# Design review: a nanobody against an FeoA-like domain from Thermoprotei

The nanobody covers a mixed surface of its target, the ferrous iron transporter FeoA-like domain-containing protein from Thermoprotei. The first residues of the target chain and the strands beside them form an oily patch, and acidic and basic side chains sit around it. Structures and verdicts on binding in this review both come from computation; nothing here has been measured at the bench.

Target sequence: MIPLSTAQEGSLVRVVNVMSGKGLMLRLAELGITPGSIVRVVKVFGSGPILLDVKGSRIAIGRGAAMKIFVEVIGGER

Starting nanobody: QVQLVESGGGLVQAGDSLRLSCAASGLTFLIRSMGWFRQAPGREREFVASITRSGRTYYGTDSVKGRFAISRDNAKNTMYLQMNSLKPEDTAVYYCAALAVYSATNSYIYWGQGTQVTVSS

Computed backbone of the complex, before any changes:
Amino acid sequence: MIPLSTAQEGSLVRVVNVMSGKGLMLRLAELGITPGSIVRVVKVFGSGPILLDVKGSRIAIGRGAAMKIFVEVIGGER
Amino acid sequence: QVQLVESGGGLVQAGDSLRLSCAASGLTFLIRSMGWFRQAPGREREFVASITRSGRTYYGTDSVKGRFAISRDNAKNTMYLQMNSLKPEDTAVYYCAALAVYSATNSYIYWGQGTQVTVSS
């Protein structure tokens, strides 16, 4: 497992855990980011946000939140 | 259930090496990956490294990549972190973690109690 902030651009990941306070966890759930969700890392902007594809929707996640989202890489790595 | 026990921590000087061990017991066949996290006083817990059952490795920051090496002995259900060229900023409690997968939608992260690493200048 790795934090989402460590995932490579283009990778396909499964969310395994969100290790955050209740507020962030609920807002991520509203965006479809919950344990079991399949997410693609579309673009990584250096130290800036991470652009995700979640069920066809493009969602930008800040680095602070991405560090608290733990994922399993299931494809798309070099 | 899975239990994790860390060992190998201690007090060392800058430039020294340490090897941390994490022994897993219980339902170890559920473990798909293992990893190390660390927490310094007053800071959030930080990802250090992880390794999958197949041996694929990941590292948290460029400052640990090249100095730290994660490895795994599947026969012993034990994971290691070799830490070389230690710096005072590596001072932290180091936690072992294991991802246990019960099904495609049911997984859990088990944590050890932590082992203290202190690097003096």

Nanobody residues are numbered sequentially along the chain shown, not by an antibody scheme. On the target, Met1, Ile2, Pro3, Val16, Met19, Phe70 and Val73 supply most of the oily surface, while Arg14, Glu72 and Glu77 supply charge. In the starting model, CDR1 places Arg32 in a salt bridge with the target's Glu72, and the Ser33 side chain hydrogen-bonds to the backbone of Met1. In CDR2, Ser50 also bonds to that backbone, Arg56 forms a salt bridge with Glu77, and Tyr58 lies against Ile2, Val73 and Glu77 with a hydrogen bond to Glu77. CDR3 adds Leu99 on Met1 and Val16, and Ile109 on Asn17 and Phe70. The framework residues Phe37, Phe47 and Trp111 fill in around them.

Each design below changes the working design, meaning the best one so far. A design that ranks higher replaces it; otherwise its mutations are dropped.

## 1. p.Thr105Lys/p.Tyr108Lys

Both mutations sit in CDR3, and neither Thr105 nor Tyr108 has a steady contact with the target. The double mutant outperforms the starting design in silico and becomes the working design. Neither new lysine touches the target steadily. Elsewhere, the backbone of the binder's Ala104 gains a hydrogen bond to the target's Arg14, while Ile109 loses its packing on Phe70. These mixed shifts do not clearly explain the gain, and the two lysines are not separated.

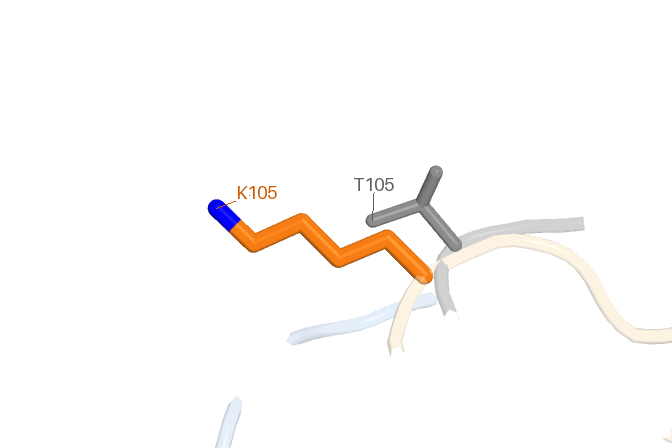
Close-up of p.Thr105Lys, old side chain gray and new one orange, with no target residue near enough to be drawn. Throughout, dashed lines are the polar contacts of just the one model drawn; the text follows the consensus of the predictions, so the two can differ.

## 2. p.Val101Arg/p.Tyr102Phe

These are CDR3 neighbors. Val101 only grazes the target's Glu72, and Tyr102 has no steady contact. Computed binding goes up, and both mutations are carried forward. Arg101 now forms a salt bridge with Glu72, though it also lies close to the like-charged Arg14; Phe102 still contacts nothing steadily. The likely benefit is the new pairing of opposite charges, but the design does not isolate it from the change at 102.

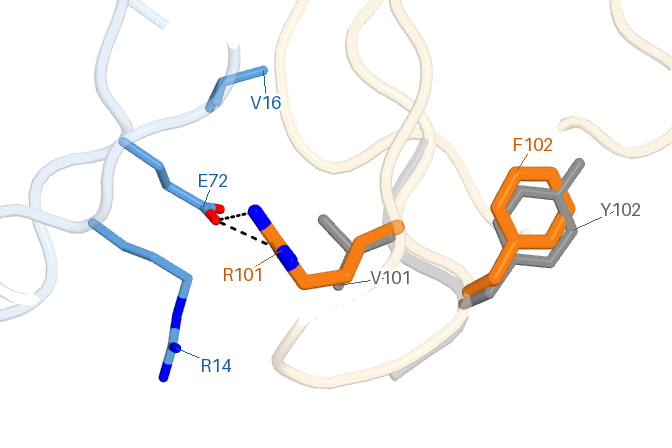
Close-up of p.Val101Arg and p.Tyr102Phe, with the target's Arg14, Val16 and Glu72.

## 3. p.Ser33Val/p.Tyr58Asp/p.Ile109Leu

This design touches three loops at once. Ser33 in CDR1 bonds to the backbone of the target's Met1, Tyr58 in CDR2 packs on Ile2, Val73 and Glu77 and bonds to Glu77, and Ile109 in CDR3 now packs on Met1 and Val16. The triple mutant underperforms the working design by a wide margin in silico, and it is dropped. The model gives no trustworthy placement, so there are no new contacts to read. Asp58 would bring negative charge toward the acidic Glu77, which may contribute, but the three changes cannot be told apart.

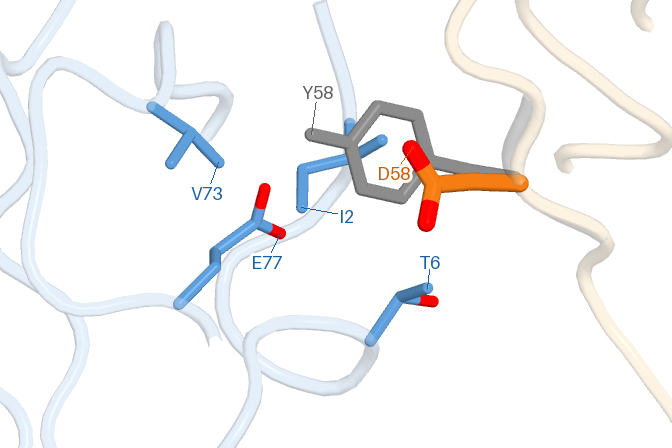
Close-up of p.Tyr58Asp, laid onto the earlier design's pose, with the target's Ile2, Thr6, Val73 and Glu77.

## 4. p.Arg56His/p.Tyr59Leu

Both positions are in CDR2. Arg56 packs on the target's Glu77 and forms a salt bridge with it; Tyr59 just brushes Thr6. Computed binding goes down, and the working design stands. His56 keeps a hydrogen bond to Glu77 but not the salt bridge, while Leu59 brushes Thr6 much as tyrosine did. Histidine is smaller than arginine and usually carries less positive charge, so it is probably a weaker partner for Glu77, although Leu59 could share the blame.

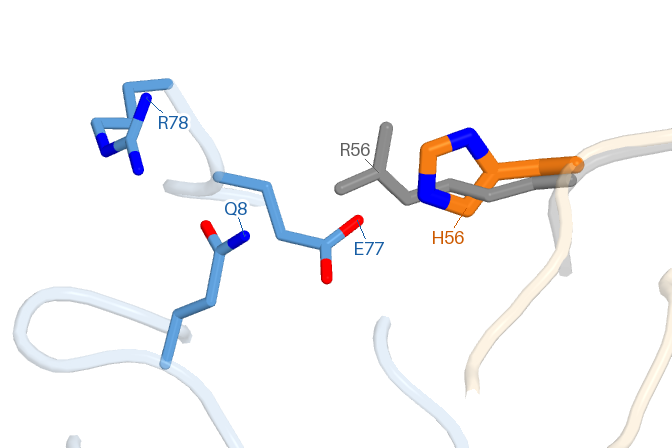
Close-up of p.Arg56His, with the target's Gln8, Glu77 and Arg78.

## 5. p.Tyr58Phe/p.Ile109Tyr

Tyr58, in CDR2, rests on the target's Ile2, Val73 and Glu77 and hydrogen-bonds to Glu77. Ile109, in CDR3, packs on Met1 and Val16. With both replaced, the design falls far behind the working design in silico and is not kept. The predicted complex is too uncertain to show what Phe58 or Tyr109 touches. Phenylalanine keeps the ring but cannot make tyrosine's side-chain hydrogen bond, a plausible part of the loss; the bulkier Tyr109 is another.

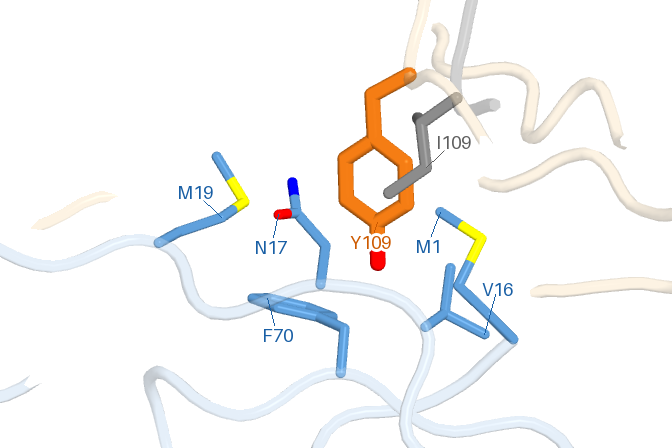
Close-up of p.Ile109Tyr, with the target's Met1, Val16, Asn17, Met19 and Phe70.

## 6. p.Arg32Lys/p.Leu99Tyr

Arg32 in CDR1 only skims the target's Glu72 in the current model, whereas Leu99 in CDR3 packs on Met1, Val16 and Glu72. This pair sharply underperforms in silico, so both original residues stay. Lys32 still skims Glu72, and Tyr99 keeps leucine's packing and even adds a hydrogen bond to Glu72. Nearby, Phe47 reaches Phe70, Arg56 bonds to Gln8 and Arg101 packs on Arg14, but Ala104 loses its backbone bond to Arg14. That one loss hardly accounts for so large a drop; the contacts leave it unexplained.

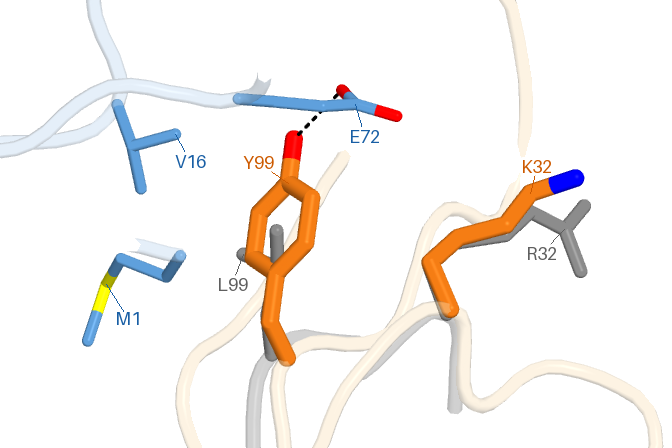
Close-up of p.Arg32Lys and p.Leu99Tyr, with the target's Met1, Val16 and Glu72.

## 7. p.Ser33Met/p.Arg101His/p.Ala104Trp

Ser33 in CDR1 bonds to the target's Met1 backbone. In CDR3, Arg101 pairs with Glu72 while sitting near the like-charged Arg14, and Ala104 bonds to Arg14 through its own backbone. Computed binding goes down steeply, and the design is set aside. No reliable arrangement of the two chains emerges, so the new contacts are unknown. Exchanging a small polar serine for a large oily methionine may well cost the Met1 bond, but the histidine and tryptophan are equally under suspicion.

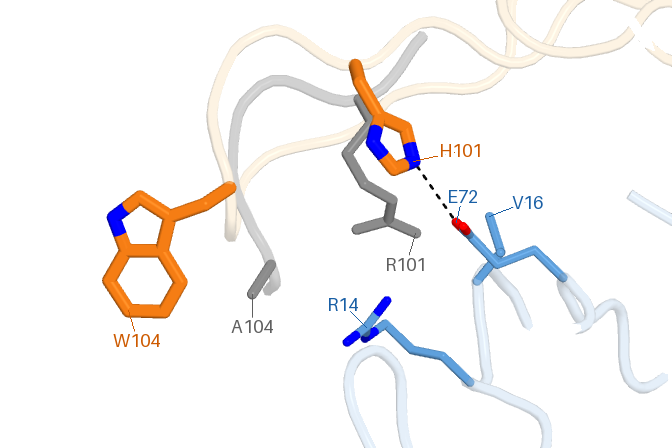
Close-up of p.Arg101His and p.Ala104Trp, with the target's Arg14, Val16 and Glu72.

## 8. p.Ala100Val/p.Arg101Val/p.Ala104Glu

All three mutations are in CDR3. Ala100 has no steady contact, Arg101 holds the salt bridge with the target's Glu72, and Ala104 offers its backbone bond to Arg14. The design underperforms the working design in silico and goes no further. Val100 remains without contact, Val101 merely grazes Glu72, and Glu104 merely grazes Arg14. Arg32 shifts to pack on Glu72, but also comes close to Arg14. Loss of the charge at 101 is the likeliest reason, since valine cannot form a salt bridge.

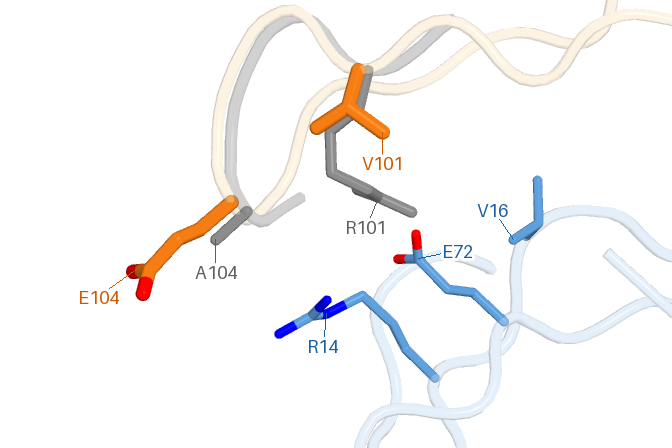
Close-up of p.Arg101Val and p.Ala104Glu, with the target's Arg14, Val16 and Glu72.

## 9. p.Leu99Met/p.Ala104Glu/p.Ser107Ala

This is another CDR3 triple. Leu99 packs on the target's Met1, Val16 and Glu72, Ala104 bonds to Arg14 through its backbone, and Ser107 lightly touches Val16. In silico the triple mutant outperforms its parent, and all three mutations enter the working design. Met99 covers the same residues as leucine, Glu104 keeps the backbone bond, and Ala107 still lightly touches Val16. Phe47 gains packing on Thr6. Glu104 also puts negative charge near the basic Arg14, which may help, though the contacts barely change and no single mutation can claim the gain.

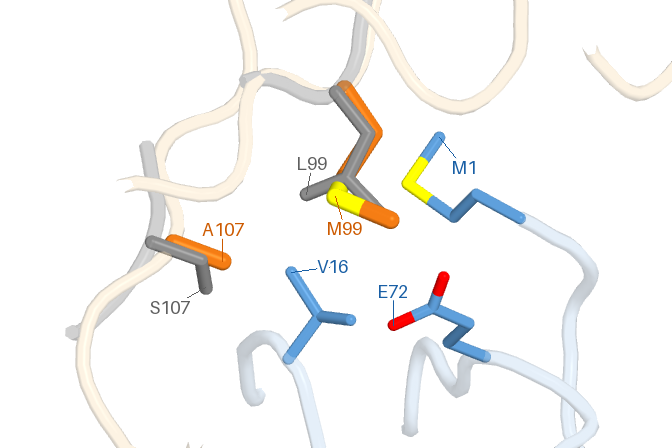
Close-up of p.Leu99Met and p.Ser107Ala, with the target's Met1, Val16 and Glu72.

## 10. p.Met99Leu/p.Arg101Val

This design returns two CDR3 positions to their starting residues. Met99 packs on the target's Met1, Val16 and Glu72, and Arg101 forms the salt bridge with Glu72. Computed binding goes down by a large margin, and the reversions are rejected. Leu99 holds Met1 and Val16 but not Glu72, and Val101 has no steady contact. Arg32 again packs on Glu72 and nears Arg14, evidently without making up the difference. The lost charge pair at 101 probably matters, though the change at 99 travels with it.

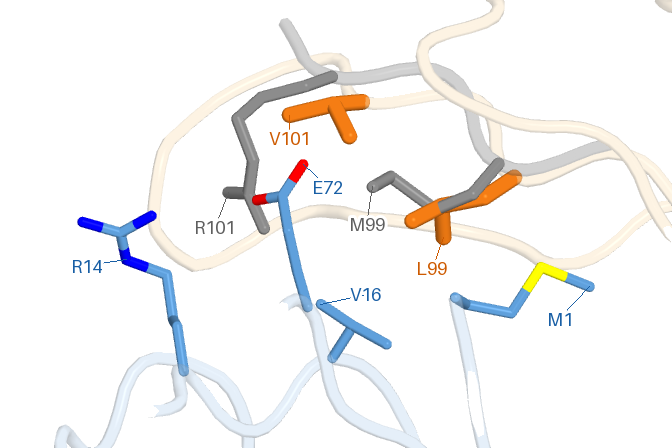
Close-up of p.Met99Leu and p.Arg101Val, with the target's Met1, Arg14, Val16 and Glu72.

## 11. p.Ser33Lys/p.Tyr58Arg/p.Tyr59Pro

Ser33 bonds to the target's Met1 backbone from CDR1. In CDR2, Tyr58 packs on Ile2, Val73 and Glu77 and bonds to Glu77, while Tyr59 brushes Thr6. The design lands far below the working design in silico, which stays unchanged. With no dependable pose, its contacts cannot be described. Arg58 has a charge that should suit Glu77, so opposite charge alone evidently does not rescue this combination; which mutation does the damage is unclear.

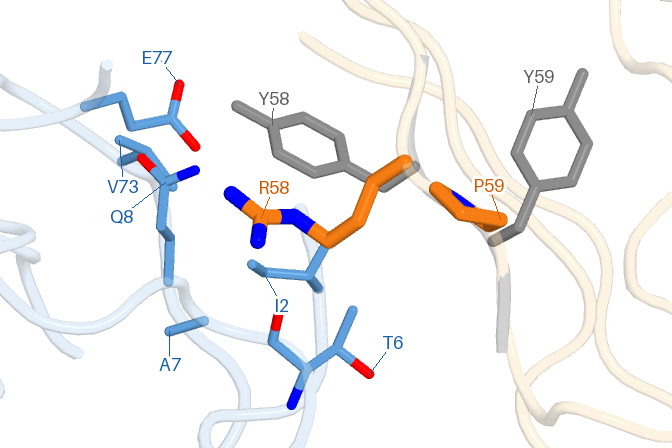
Close-up of p.Tyr58Arg and p.Tyr59Pro, laid onto the earlier design's pose, with the target's Ile2, Thr6, Ala7, Gln8, Val73 and Glu77.

## 12. p.Tyr58Leu/p.Tyr59Trp

The same CDR2 neighbors change again: Tyr58, which packs on the target's Ile2, Val73 and Glu77 and bonds to Glu77, and Tyr59, which brushes Thr6. The pair heavily underperforms in silico and is discarded. Leu58 retains only Ile2, and Trp59 has no steady contact. Phe37 gains Pro3 and Trp111 gains Phe70, but Ser50 loses its bond to the Met1 backbone. Leucine has no polar group to bond with Glu77, a likely contributor.

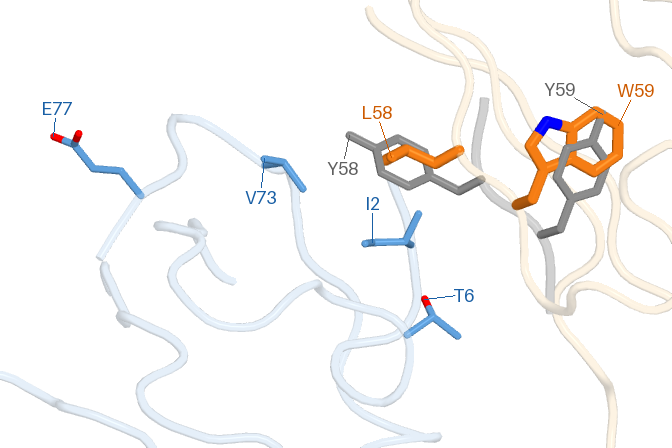
Close-up of p.Tyr58Leu and p.Tyr59Trp, with the target's Ile2, Thr6, Val73 and Glu77.

## 13. p.Arg56His/p.Tyr58Trp/p.Met99Arg

In CDR2, Arg56 pairs with the target's Glu77, and Tyr58 packs on Ile2, Val73 and Glu77 while bonding to Glu77. In CDR3, Met99 packs on Met1, Val16 and Glu72. Computed binding drops far below that of the working design, and none of the three is retained. The binding mode is unresolved, so new contacts cannot be assigned. Arg99 would put a charge where an oily side chain lies on Met1 and Val16, one possible cause among three.

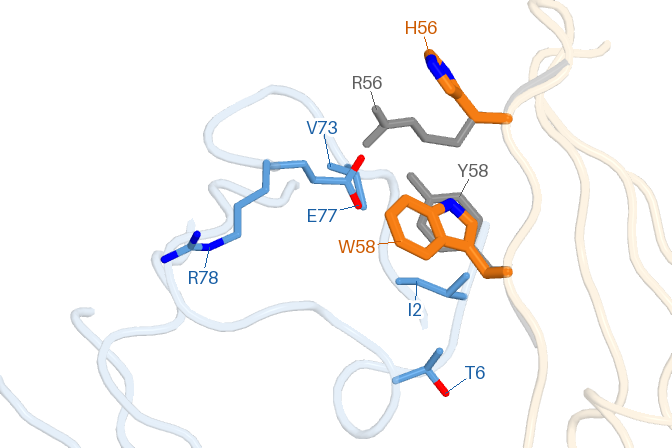
Close-up of p.Arg56His and p.Tyr58Trp, laid onto the earlier design's pose, with the target's Ile2, Thr6, Val73, Glu77 and Arg78.

## 14. p.Tyr58Ile/p.Ala107Gly

Tyr58 in CDR2 has its packing on the target's Ile2, Val73 and Glu77 and its bond to Glu77; Ala107 in CDR3 lightly touches Val16. This design is much weaker than the working design in silico and is not adopted. Ile58 keeps Ile2 alone, Gly107 still lightly touches Val16, and the neighboring Arg56 loses its salt bridge with Glu77. Isoleucine is oily but not aromatic or polar, so it probably cannot replace tyrosine's double role, although glycine's effect is not excluded.

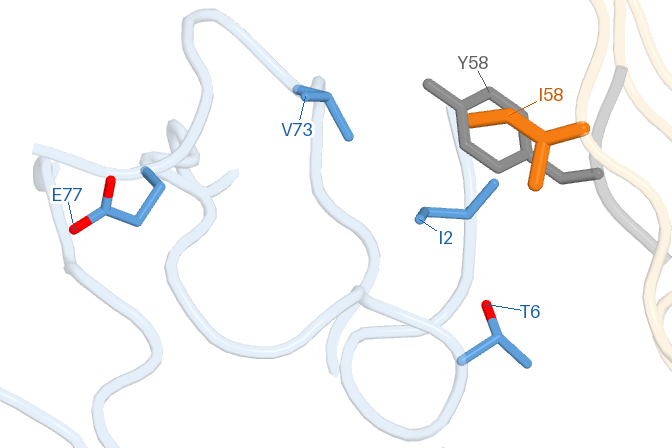
Close-up of p.Tyr58Ile, with the target's Ile2, Thr6, Val73 and Glu77.

## 15. p.Tyr58Asn/p.Arg101His

Here CDR2 and CDR3 each lose a key contact residue: Tyr58, on the target's Ile2, Val73 and Glu77, and Arg101, in its salt bridge with Glu72. In silico the double mutant trails the working design badly, and both mutations are abandoned. The predicted pose is too unsure to supply contacts. Asparagine is polar but much smaller than tyrosine and has no ring, so it probably covers less oily surface; His101 may add to the loss.

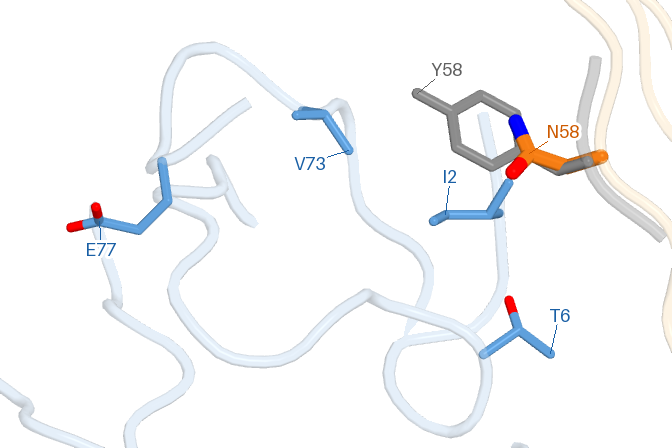
Close-up of p.Tyr58Asn, with the target's Ile2, Thr6, Val73 and Glu77.

## 16. p.Ser33Ile/p.Ser50Val

Ser33 in CDR1 and Ser50 in CDR2 both hydrogen-bond through their side chains to the backbone of the target's Met1. Replacing them together sends computed binding down sharply, and the serines remain. The nanobody now settles elsewhere on the target: Ile33 packs on Leu26, Ala29 and Glu30, and Val50 on Met25. Neither oily side chain can make serine's hydrogen bond, which probably weakens the hold on the original site.

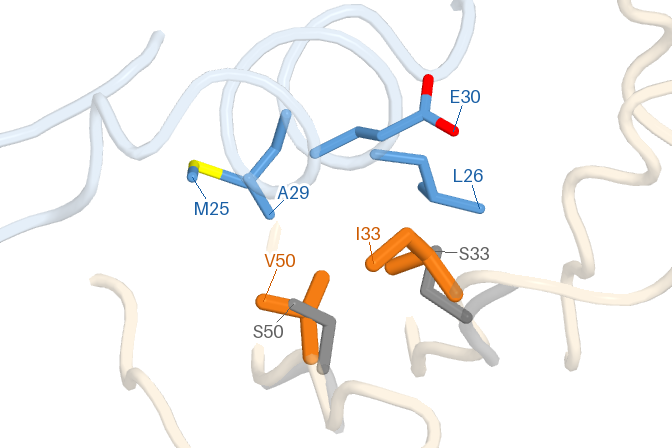
Close-up of p.Ser33Ile and p.Ser50Val, with the old binder laid onto the new pose and the target's Met25, Leu26, Ala29 and Glu30.

## 17. p.Arg32Asp/p.Ser33Gly/p.Tyr58His

Arg32 in CDR1 now forms a salt bridge with the target's Glu72, beside Ser33 and its bond to the Met1 backbone. Tyr58 in CDR2 packs on Ile2, Val73 and Glu77 and bonds to Glu77. The triple mutant greatly underperforms in silico, leaving the working design in place. Asp32 faces Glu72 with like charge, Gly33 has no steady contact, and His58 keeps only Ile2. Glu104 also loses its backbone bond to Arg14. Turning attraction into repulsion at 32 is a likely cause, but not the only candidate.

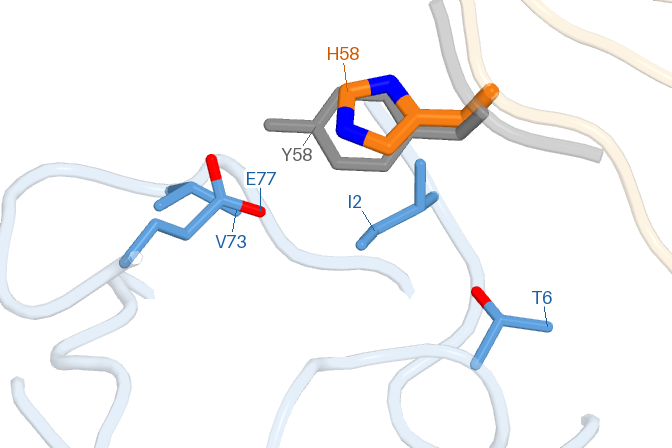
Close-up of p.Tyr58His, with the target's Ile2, Thr6, Val73 and Glu77.

## 18. p.Ser50Ile/p.Arg56His

Both mutations are in CDR2, where Ser50 bonds to the target's Met1 backbone and Arg56 packs on Glu77 and forms a salt bridge with it. Computed binding goes down by a wide margin, and the pair is refused. The model commits to no clear pose. Isoleucine cannot make serine's hydrogen bond, and histidine is likely a poorer charge partner; either or both could be responsible.

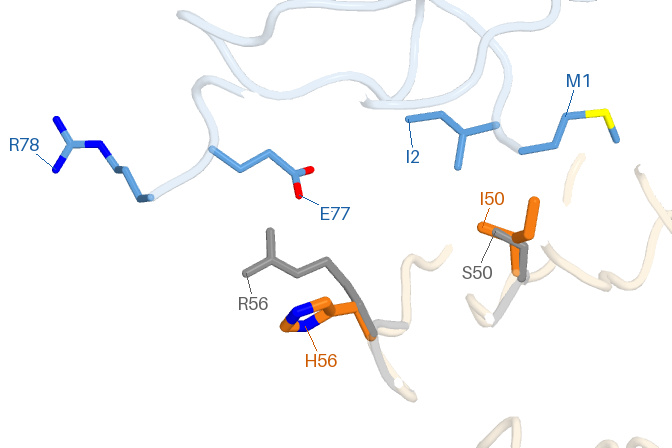
Close-up of p.Ser50Ile and p.Arg56His, laid onto the earlier design's pose, with the target's Met1, Ile2, Glu77 and Arg78.

## 19. p.Tyr59Gln/p.Met99Trp/p.Ile109Leu

Tyr59 in CDR2 brushes the target's Thr6. In CDR3, Met99 packs on Met1, Val16 and Glu72, and Ile109 packs on Met1, Val16 and Phe70. The design is far inferior to the working design in silico, and its mutations are dropped. Its placement on the target is not credible enough to interpret. Tryptophan is much bulkier than methionine and may not fit the same space, but the other two changes leave this open.

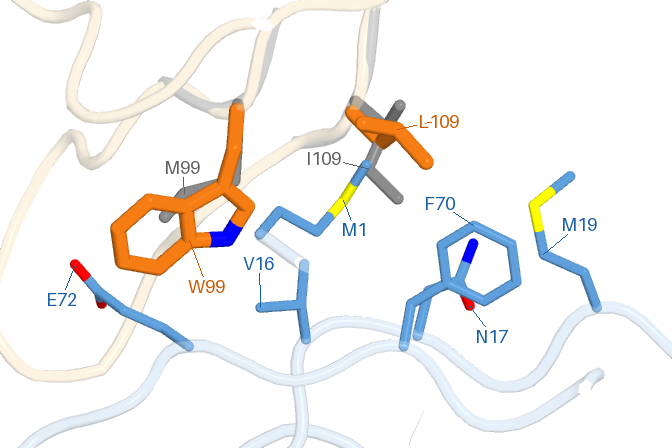
Close-up of p.Met99Trp and p.Ile109Leu, laid onto the earlier design's pose, with the target's Met1, Val16, Asn17, Met19, Phe70 and Glu72.

## The best design

The overall best is the design from section 9. Relative to the start it carries p.Leu99Met, p.Val101Arg, p.Tyr102Phe, p.Ala104Glu, p.Thr105Lys, p.Ser107Ala and p.Tyr108Lys, all in CDR3. It outperforms the starting design by a large margin in silico, and its modelled interface is confident.

Final nanobody: QVQLVESGGGLVQAGDSLRLSCAASGLTFLIRSMGWFRQAPGREREFVASITRSGRTYYGTDSVKGRFAISRDNAKNTMYLQMNSLKPEDTAVYYCAAMARFSEKNAKIYWGQGTQVTVSS

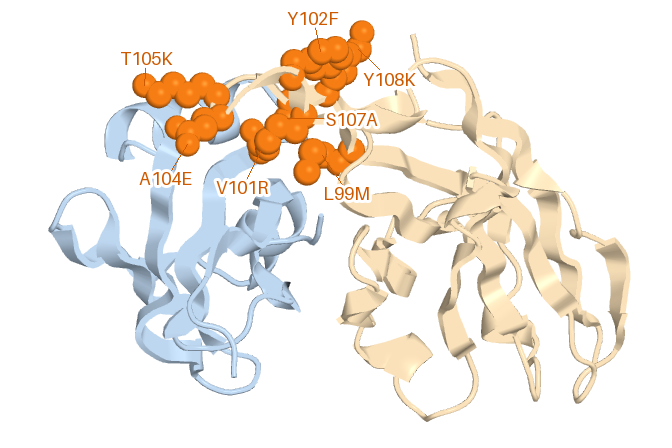
The whole final complex, target pale blue and binder pale orange, with the side chains that differ from the start shown as orange spheres.

## What this target wants from a binder

The predictions favor positive charge opposite the target's two acidic residues. Arg32 and Arg101 serve Glu72, and Arg56 serves Glu77. Lysine or aspartate at 32, valine or histidine at 101, and histidine at 56 appear only in designs that lose ground, always with other mutations.

They also favor small, polar serines at 33 and 50, where the side chains bond to the Met1 backbone. Every replacement tried there, whether oily, charged or glycine, belongs to a design that falls far behind. Tyr58 looks just as demanding: it combines an aromatic ring with a polar group, and no substitute, aromatic, oily, polar or charged, comes with a gain.

At 99, an oily, unbranched methionine suits Met1 and Val16, and leucine also packs there; tyrosine, arginine and tryptophan all occur in failed combinations. Ile109 is best kept, since neither leucine nor tyrosine appears in a design that improves. Phe37, Phe47 and Trp111 also contribute packing, but no mutation tests them.

The part of CDR3 with few direct contacts accepts change more readily, as the lysines at 105 and 108 show, though the contacts do not reveal why they help. Because every design combines mutations, these are leanings rather than settled rules. The most useful next step is to test single changes at 33, 58 and 101.